The target is the tellurium resistance protein TerD from Microbacteriaceae.

Target sequence: MDPVTSPRILELGQNIALSTLAPGLDDITVGFGWDITQPTGPQVELVPAVMLLDQDGRAYAADALAFHNQIAAADGAVLVTGDDQEQIDVALTAIPEQVAKLVFVAFVDPDTRKPGTFDTVRAAHVRLLDRSGAELVRFTLPTQAFGTTATNFGELYRHNGAWKFRALGDGYKGGVAEIAGKYGFTLA

Starting binder sequence: MKRVFIIIFRGFTEEEAEEAKEELTARFKEELGKDPNYKAVIRSRISPYRGNLRNVILTITVEER

The predicted pose of the binder on its target:
């Protein structure tokens, strides 16, 4: 059955302007979801996070990271709000001008006793929702390389004064530490 | 000195959320306005929550005059 009001489905590497999805979006919600295929195997606890970058691709300021242990970035313009920390609310009009992009990632929590990898994760995806909860965009990750422990799901970025979303699927065996090194974040 | 406070009120229905946002914003503006030594600015918004429920989120910026 083909739903009449299905969200836009993005393929790896595709982008879309938020204005194409809905006029006048001031706020969006970025939701994460996934399935675990081996309930008796290693424990896999994915942690969604968002990293705010300047035009040089580096942390825009000290408050550039939000995740379950630090739920706000950019004075609350970016906020982790889900019950299971799987939802990130973005007040687009409150994002500082210095922020060129927001990168949405999920990583295996390295503090668990037996951390797993993305090997047992299936149907991992990111969604963009409006304030009513209507799903505007969905991107499902392709199968990740064996041993991946962090993945960049996609990014919001400025283009000619407007926001666009780009679907990504870059996996990292070095986990969130590798991503942090790439973007110049200090993780503790 | 600037301080930012973030308050998340969860579990409103679609029908309740806009009214709750307006009422909560007004209530916090009234309470924070009682101290003349401080200036407060409140930004409020609504985001989705489980099912068809909503969060109402207040971001409160407080500075000394």
């Amino acid at each position: 059955m083909d739903p009449v009001t299905s969200p836009r489905i993005l393929e790896l590497g595709q982008n879309i302007a938020l204005s194409t999805l809905a006029p006048g979006l001031d706020d969006i919600t970025v939701g994460f979801g996934w399935d675990i295929t081996q309930p008796t195997g290693p424990q896999v606890e994915l942690v969604p996070a968002v990293m705010l970058l300047d035009q040089d691709g580096r942390a825009y300021a000290a408050d550039a990271l939000a995740f379950h242990n630090q739920i706000a970035a950019a004075d609350g313009a970016v906020l982790v709000t889900g019950d299971d920390q799987e939802q990130i609310d973005v007040a687009l009009t409150a994002i500082p001008e210095q922020v060129a992009k927001l990168v949405f990632v999920a990583f295996v929590d390295p503090d668990t006793r037996k951390p797993g990898t993305f090997d047992t994760v299936r149907a991992a995806h990111v969604r963009l929702l409006d304030r009513s909860g209507a799903e505007l965009v969905r991107f499902t990750l392709p199968t990740q390389a064996f041993g991946t422990t962090a993945t960049n799901f996609g990014e919001l970025y400025r283009h000619n004064g407007a926001w666009k979303f780009r679907a990504l699927g870059d996996g990292y065996k070095g986990g969130v530490a590798e991503i942090a090194g790439k973007y110049g974040f200090t993780l503790a | 000195m600037k301080r930012v406070f973030i308050i998340i009120f969860r579990g409103f229905t679609e029908e309740e959320a806009e009214e709750a946002k307006e009422e909560l914003t007004a209530r916090f503006k009234e309470e924070l306005g009682k101290d003349p030594n401080y200036k407060a600015v409140i930004r409020s918004r609504i985001s989705p929550y489980r099912g068809n429920l909503r969060n109402v989120i207040l971001t409160i910026t407080v500075e000394e005059r």

All structures and binding outcomes here were computed, and none was measured in an experiment.

## Candidate 1

The first swaps in the binder were I8->L and S47->R. I8, on strand 1, had packed against target L79, and S47, on strand 2, had hydrogen-bonded to target D89. The candidate was predicted to bind far more weakly than the template (the best design so far, here the starting binder). No reliable pose emerged. Arginine may have been too long for serine's place, though leucine could also have contributed.

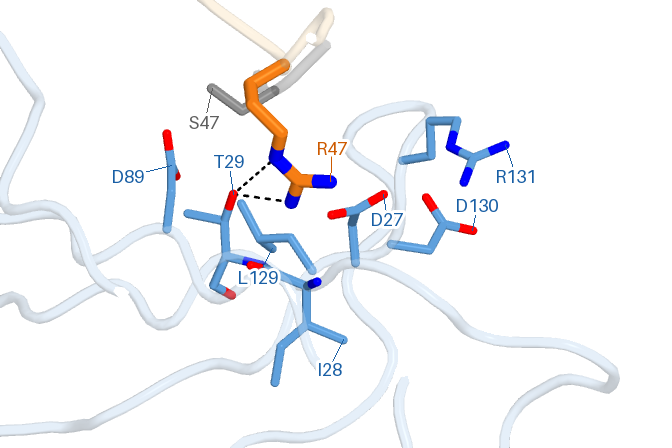
S47->R near target D27, T29, D89 and R131, with the old side chain gray, the new one orange and target residues blue. Only one of the repeated predictions is pictured each time, with dashes for its possible hydrogen bonds; only those that persist from model to model count as bonds in the text.

## Candidate 2

R10->W replaced a hydrogen-bond donor to the target's T81 backbone, while I46->T changed a residue that grazed target R131. Predicted binding was weaker. W10 made no lasting contact, and T46 still only brushed R131. The lost bond, tryptophan's bulk or threonine's polarity could each have mattered.

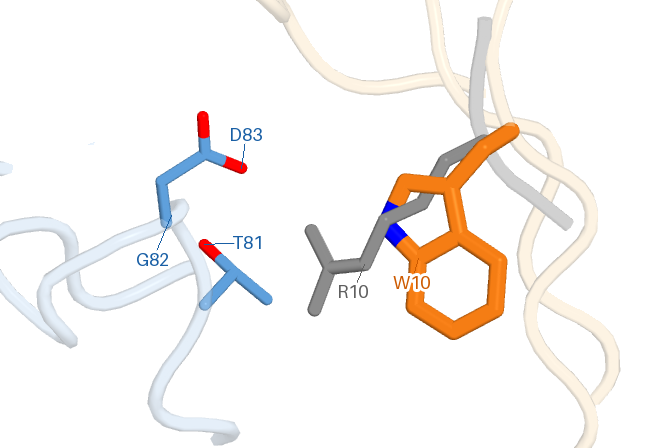
R10->W beside target T81, G82 and D83.

## Candidate 3

I6->G removed a side chain resting on target L79, and S47->R again replaced the serine bonded to target D89. This pair was predicted to bind much more weakly, and its position on the target was uncertain. Suspicion of R47 grew, but glycine, which offers no packing and tends to destabilize strands, was also a plausible cause.

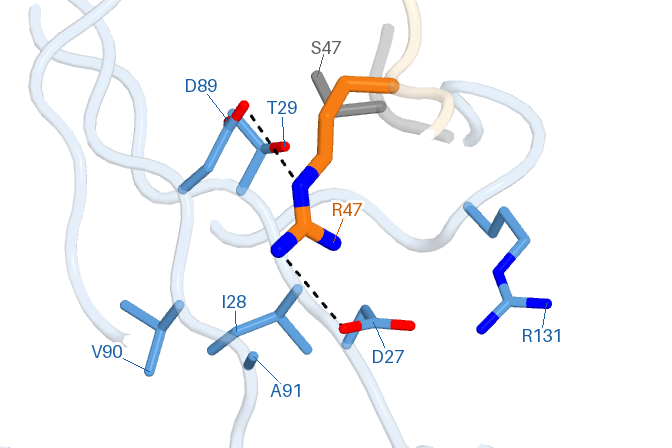
S47->R among target D27, T29, D89 and A91.

## Candidate 4

Two arginines were shortened by R45->V and R54->A. R45 had lain against target D27 and A91 and bonded to the G76 backbone, while R54, on strand 3, had bonded to the target's S132 backbone. Predicted binding fell sharply, leaving no dependable pose. The short replacements perhaps could not reach the target.

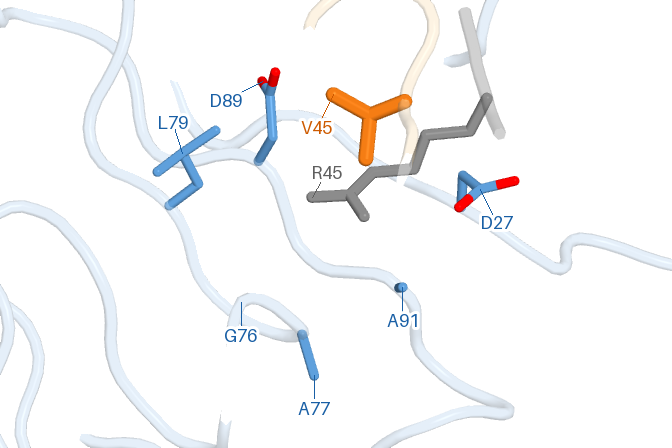
R45->V with target D27, G76, L79 and A91.

## Candidate 5

R50->F and R54->Y put aromatic rings in place of a salt bridge to target D83 and the hydrogen bond to target S132. The candidate was expected to bind more weakly. Its pose was unresolved, but phenylalanine cannot pair with a carboxylate, so lost charge attraction was one possible reason.

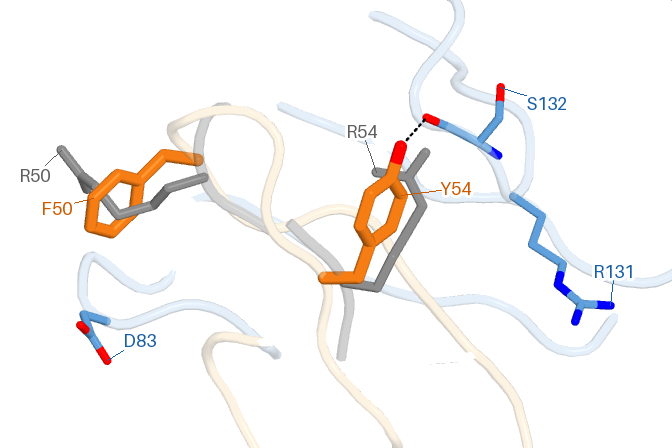
R50->F and R54->Y near target D83, R131 and S132.

## Candidate 6

K2->L removed a salt bridge to target D75, and K21->I removed a positive charge on helix 1 close to target R131. Predicted binding was essentially unchanged, so the template stayed. Neither new residue held a contact. Elsewhere, binder E14 paired with target R131, binder R54 moved its backbone bond from S132 to R131, and binder I57 met target D89. These shifts and reduced repulsion may have offset the missing salt bridge.

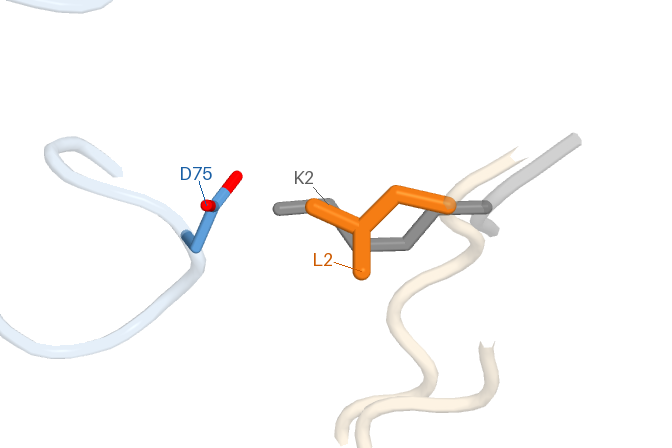
K2->L beside target D75.

## Candidate 7

I6->V trimmed a residue lying on target L79, and T59->V removed a hydroxyl from a strand 3 residue that skimmed target D75 and G76. The candidate was predicted to bind more tightly and became the template. V6 packed against target I71 as well as L79, and V59 now brushed L79 too, although binder I57 lost its contact there. Compact, strand-favoring valines probably suited this nonpolar patch, but their separate effects were unknown.

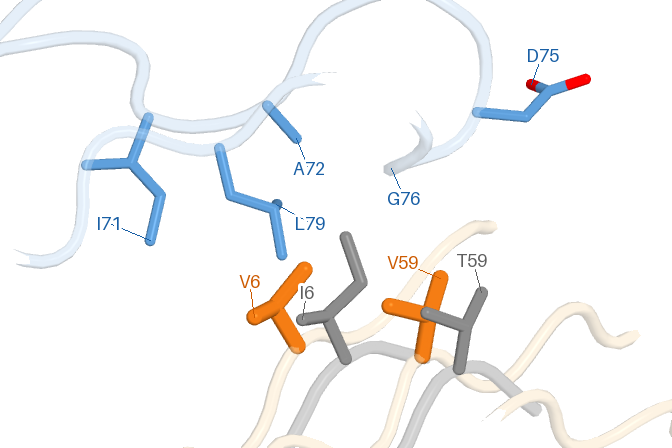
I6->V and T59->V facing target I71, D75, G76 and L79.

## Candidate 8

Next came R10->S and R45->M. R10 had bonded to the target's T81 backbone, and R45 to its G76 backbone while resting on L79 and A91. Predicted binding tightened, and both swaps entered the template. S10 made no stable contact, M45 lay against target D27, and binder I8 left target T81. Binder R43, S47 and P48 gained packing on target A94, D89 and L129, respectively. A long but uncharged methionine may have let strand 2 settle better.

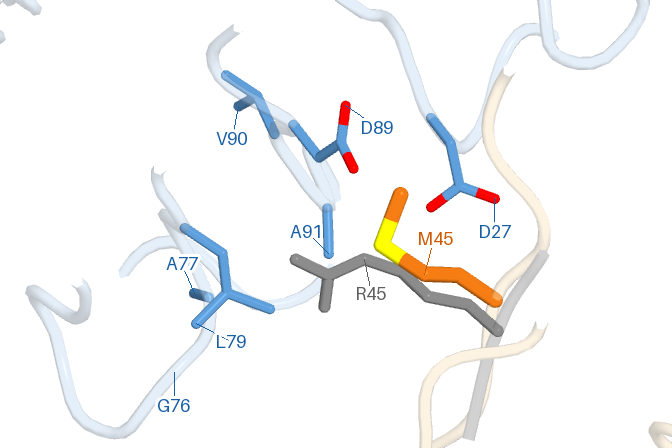
R45->M among target D27, G76, L79, D89 and A91.

## Candidate 9

A20->L and R27->E altered two helix 1 residues that had no persistent contact with the target. The result was predicted to bind more tightly, and it became the new template. Neither replacement engaged the target, though binder I57 gained packing on target D89 and binder R54 lost its bond to the S132 backbone. The contacts did not explain the gain, which might have come through the binder's fold or overall charge.

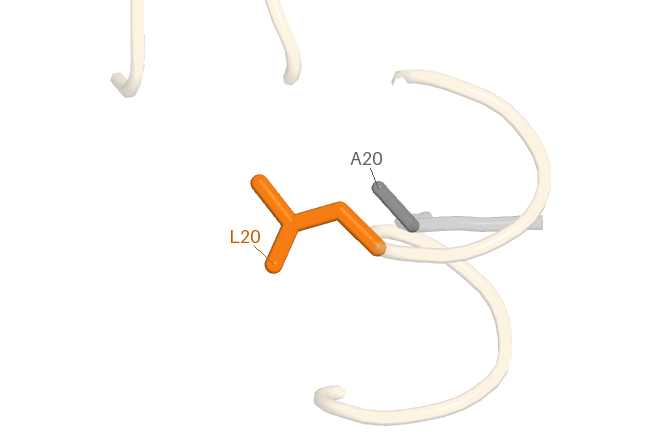
A20->L, with no target residue close enough to be drawn.

## Candidate 10

S10->R and M45->R restored two original arginines. S10 had been free of steady contacts, whereas M45 had packed against target D27 and D89. The reversal was predicted to bind more weakly. R10 regained its bond to target T81 and formed a salt bridge with D83, and R45 returned to target G76, L79 and A91. However, binder R43 and S47 lost their packing on target A94 and D89, suggesting that the seating of strand 2 mattered more than added polar bonds.

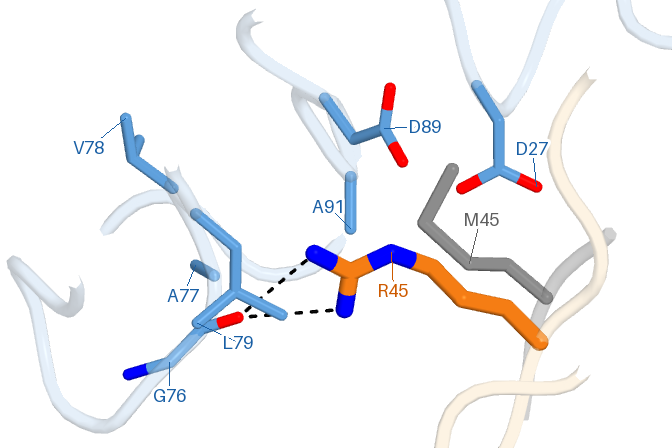
M45->R near target D27, G76, L79, D89 and A91.

## Candidate 11

S10->R was now paired with K39->E on strand 2. Neither old residue had held on to the target. Predicted binding stayed about level, and the template was retained. R10 bonded to the target's T81 backbone and packed on D83, binder I8 regained T81, and E39 made no lasting contact. Unless E39 masked a penalty, R10 was roughly neutral, which pointed to M45->R as the likelier liability in candidate 10.

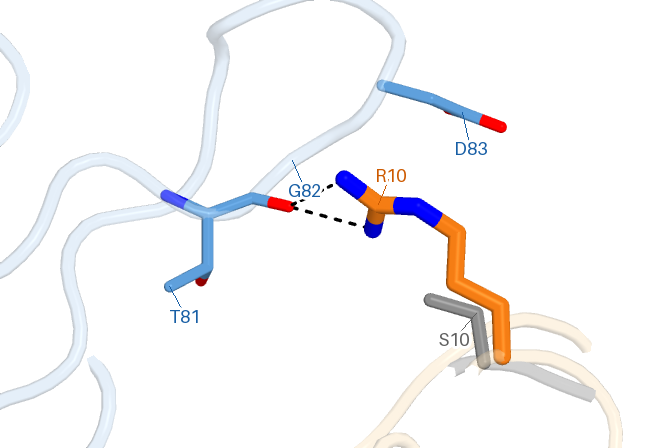
S10->R beside target T81, G82 and D83.

## Candidate 12

V6->G stripped away a side chain lying on target L79, and K21->L removed the charge near target R131. Much weaker binding was predicted, with no trustworthy pose. Since a nonpolar residue at binder position 21 had been tolerated in candidate 6, glycine was the stronger suspect, probably through lost packing or a loosened strand.

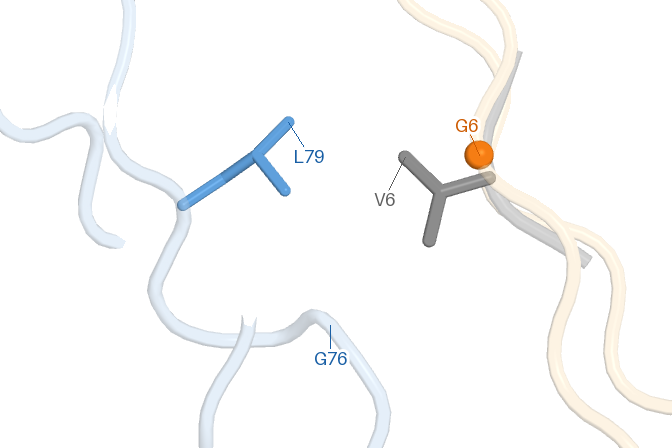
V6->G opposite target G76 and L79.

## Candidate 13

R43->H was combined with M45->R. On strand 2, R43 had bonded to the target's D75 backbone and packed on A94, while M45 had covered target D27 and D89. The candidate was predicted to bind far more weakly. H43 kept no steady contact, and R45 bonded to the target's G76 backbone and touched D27 and A91. The drop exceeded that of candidate 10, suggesting that histidine's shorter reach added to the cost.

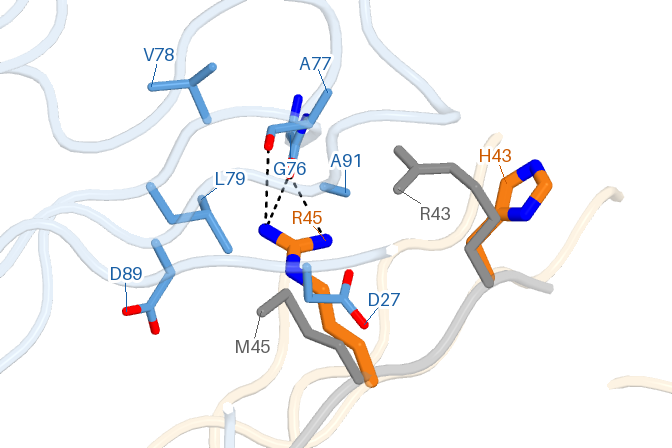
R43->H and M45->R with target D27, G76, L79 and A91.

## Candidate 14

K2->L again removed the salt bridge to target D75, and I46->R changed a residue that by now packed against target R131. Predicted binding dropped steeply, and no convincing pose was found. L2 had been tolerated in candidate 6, so repulsion between the new arginine and R131 was the more likely cause.

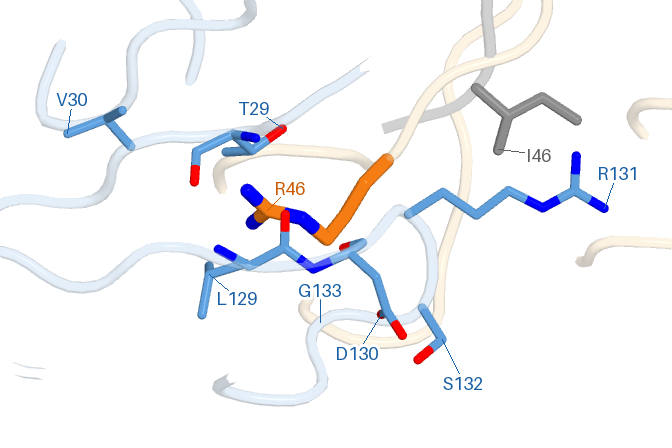
I46->R, laid onto the earlier design's pose, near target T29, L129, R131 and S132.

## Candidate 15

I46->F enlarged the residue against target R131, while I57->K put a charge where isoleucine had packed on target L79 and D89. This combination was expected to bind much more weakly and could not be placed reliably. The ring may have crowded R131, or lysine may have suited L79 poorly despite the neighboring aspartate.

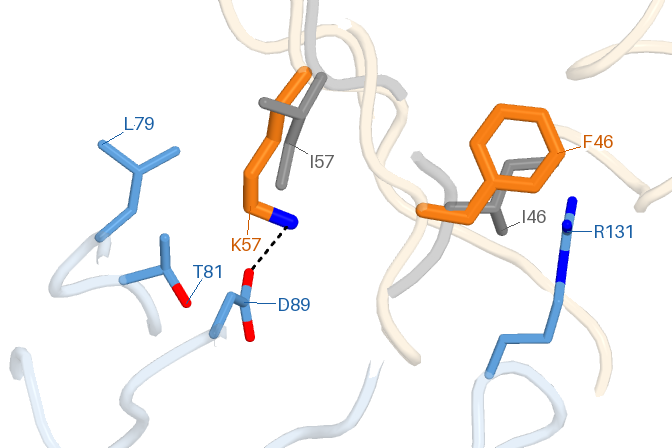
I46->F and I57->K near target L79, T81, D89 and R131.

## What the target wants

The best design was candidate 9, carrying I6->V, R10->S, A20->L, R27->E, R45->M and T59->V. It had a confidently modelled interface and was predicted to bind far more tightly than the starting binder.

Final binder sequence: MKRVFVIIFSGFTEEEAEELKEELTAEFKEELGKDPNYKAVIRSMISPYRGNLRNVILVITVEER

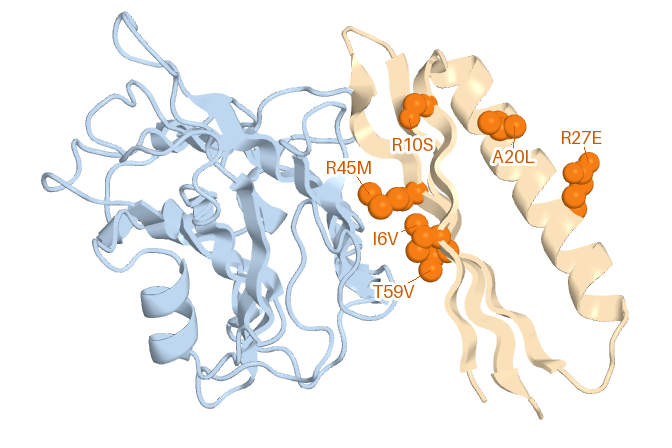
The final complex, with the target pale blue, the binder pale orange and side chains that differ from the start as orange spheres.

Because swaps came in pairs, preferences at single positions remained inferences. The predictions favored branched nonpolar binder residues, V6, I57 and V59, around target L79 and G76. Binder strand 2 carried much of the interface: a long R43 reaching target D75 and A94, an uncharged M45 over D27 and D89, I46 against R131, and a small, polar S47 bonded to D89. Binder P48, never varied, nestled among target T29, L129, R131 and G133.

Complementary polar groups completed the modelled interface. Binder Y49 and R50 met target D83, E14 and E18 paired with target R131, and R54 bonded to its backbone. The binder's K2 salt bridge to target D75 appeared dispensable, and position 10 accepted serine or arginine.

The predictions argued against glycine at binder position 6, arginine at 45, 46 or 47, and histidine at 43. Less clearly, they disfavored tryptophan at 10, valine at 45, threonine or phenylalanine at 46, lysine at 57, and giving up the arginines at 50 and 54.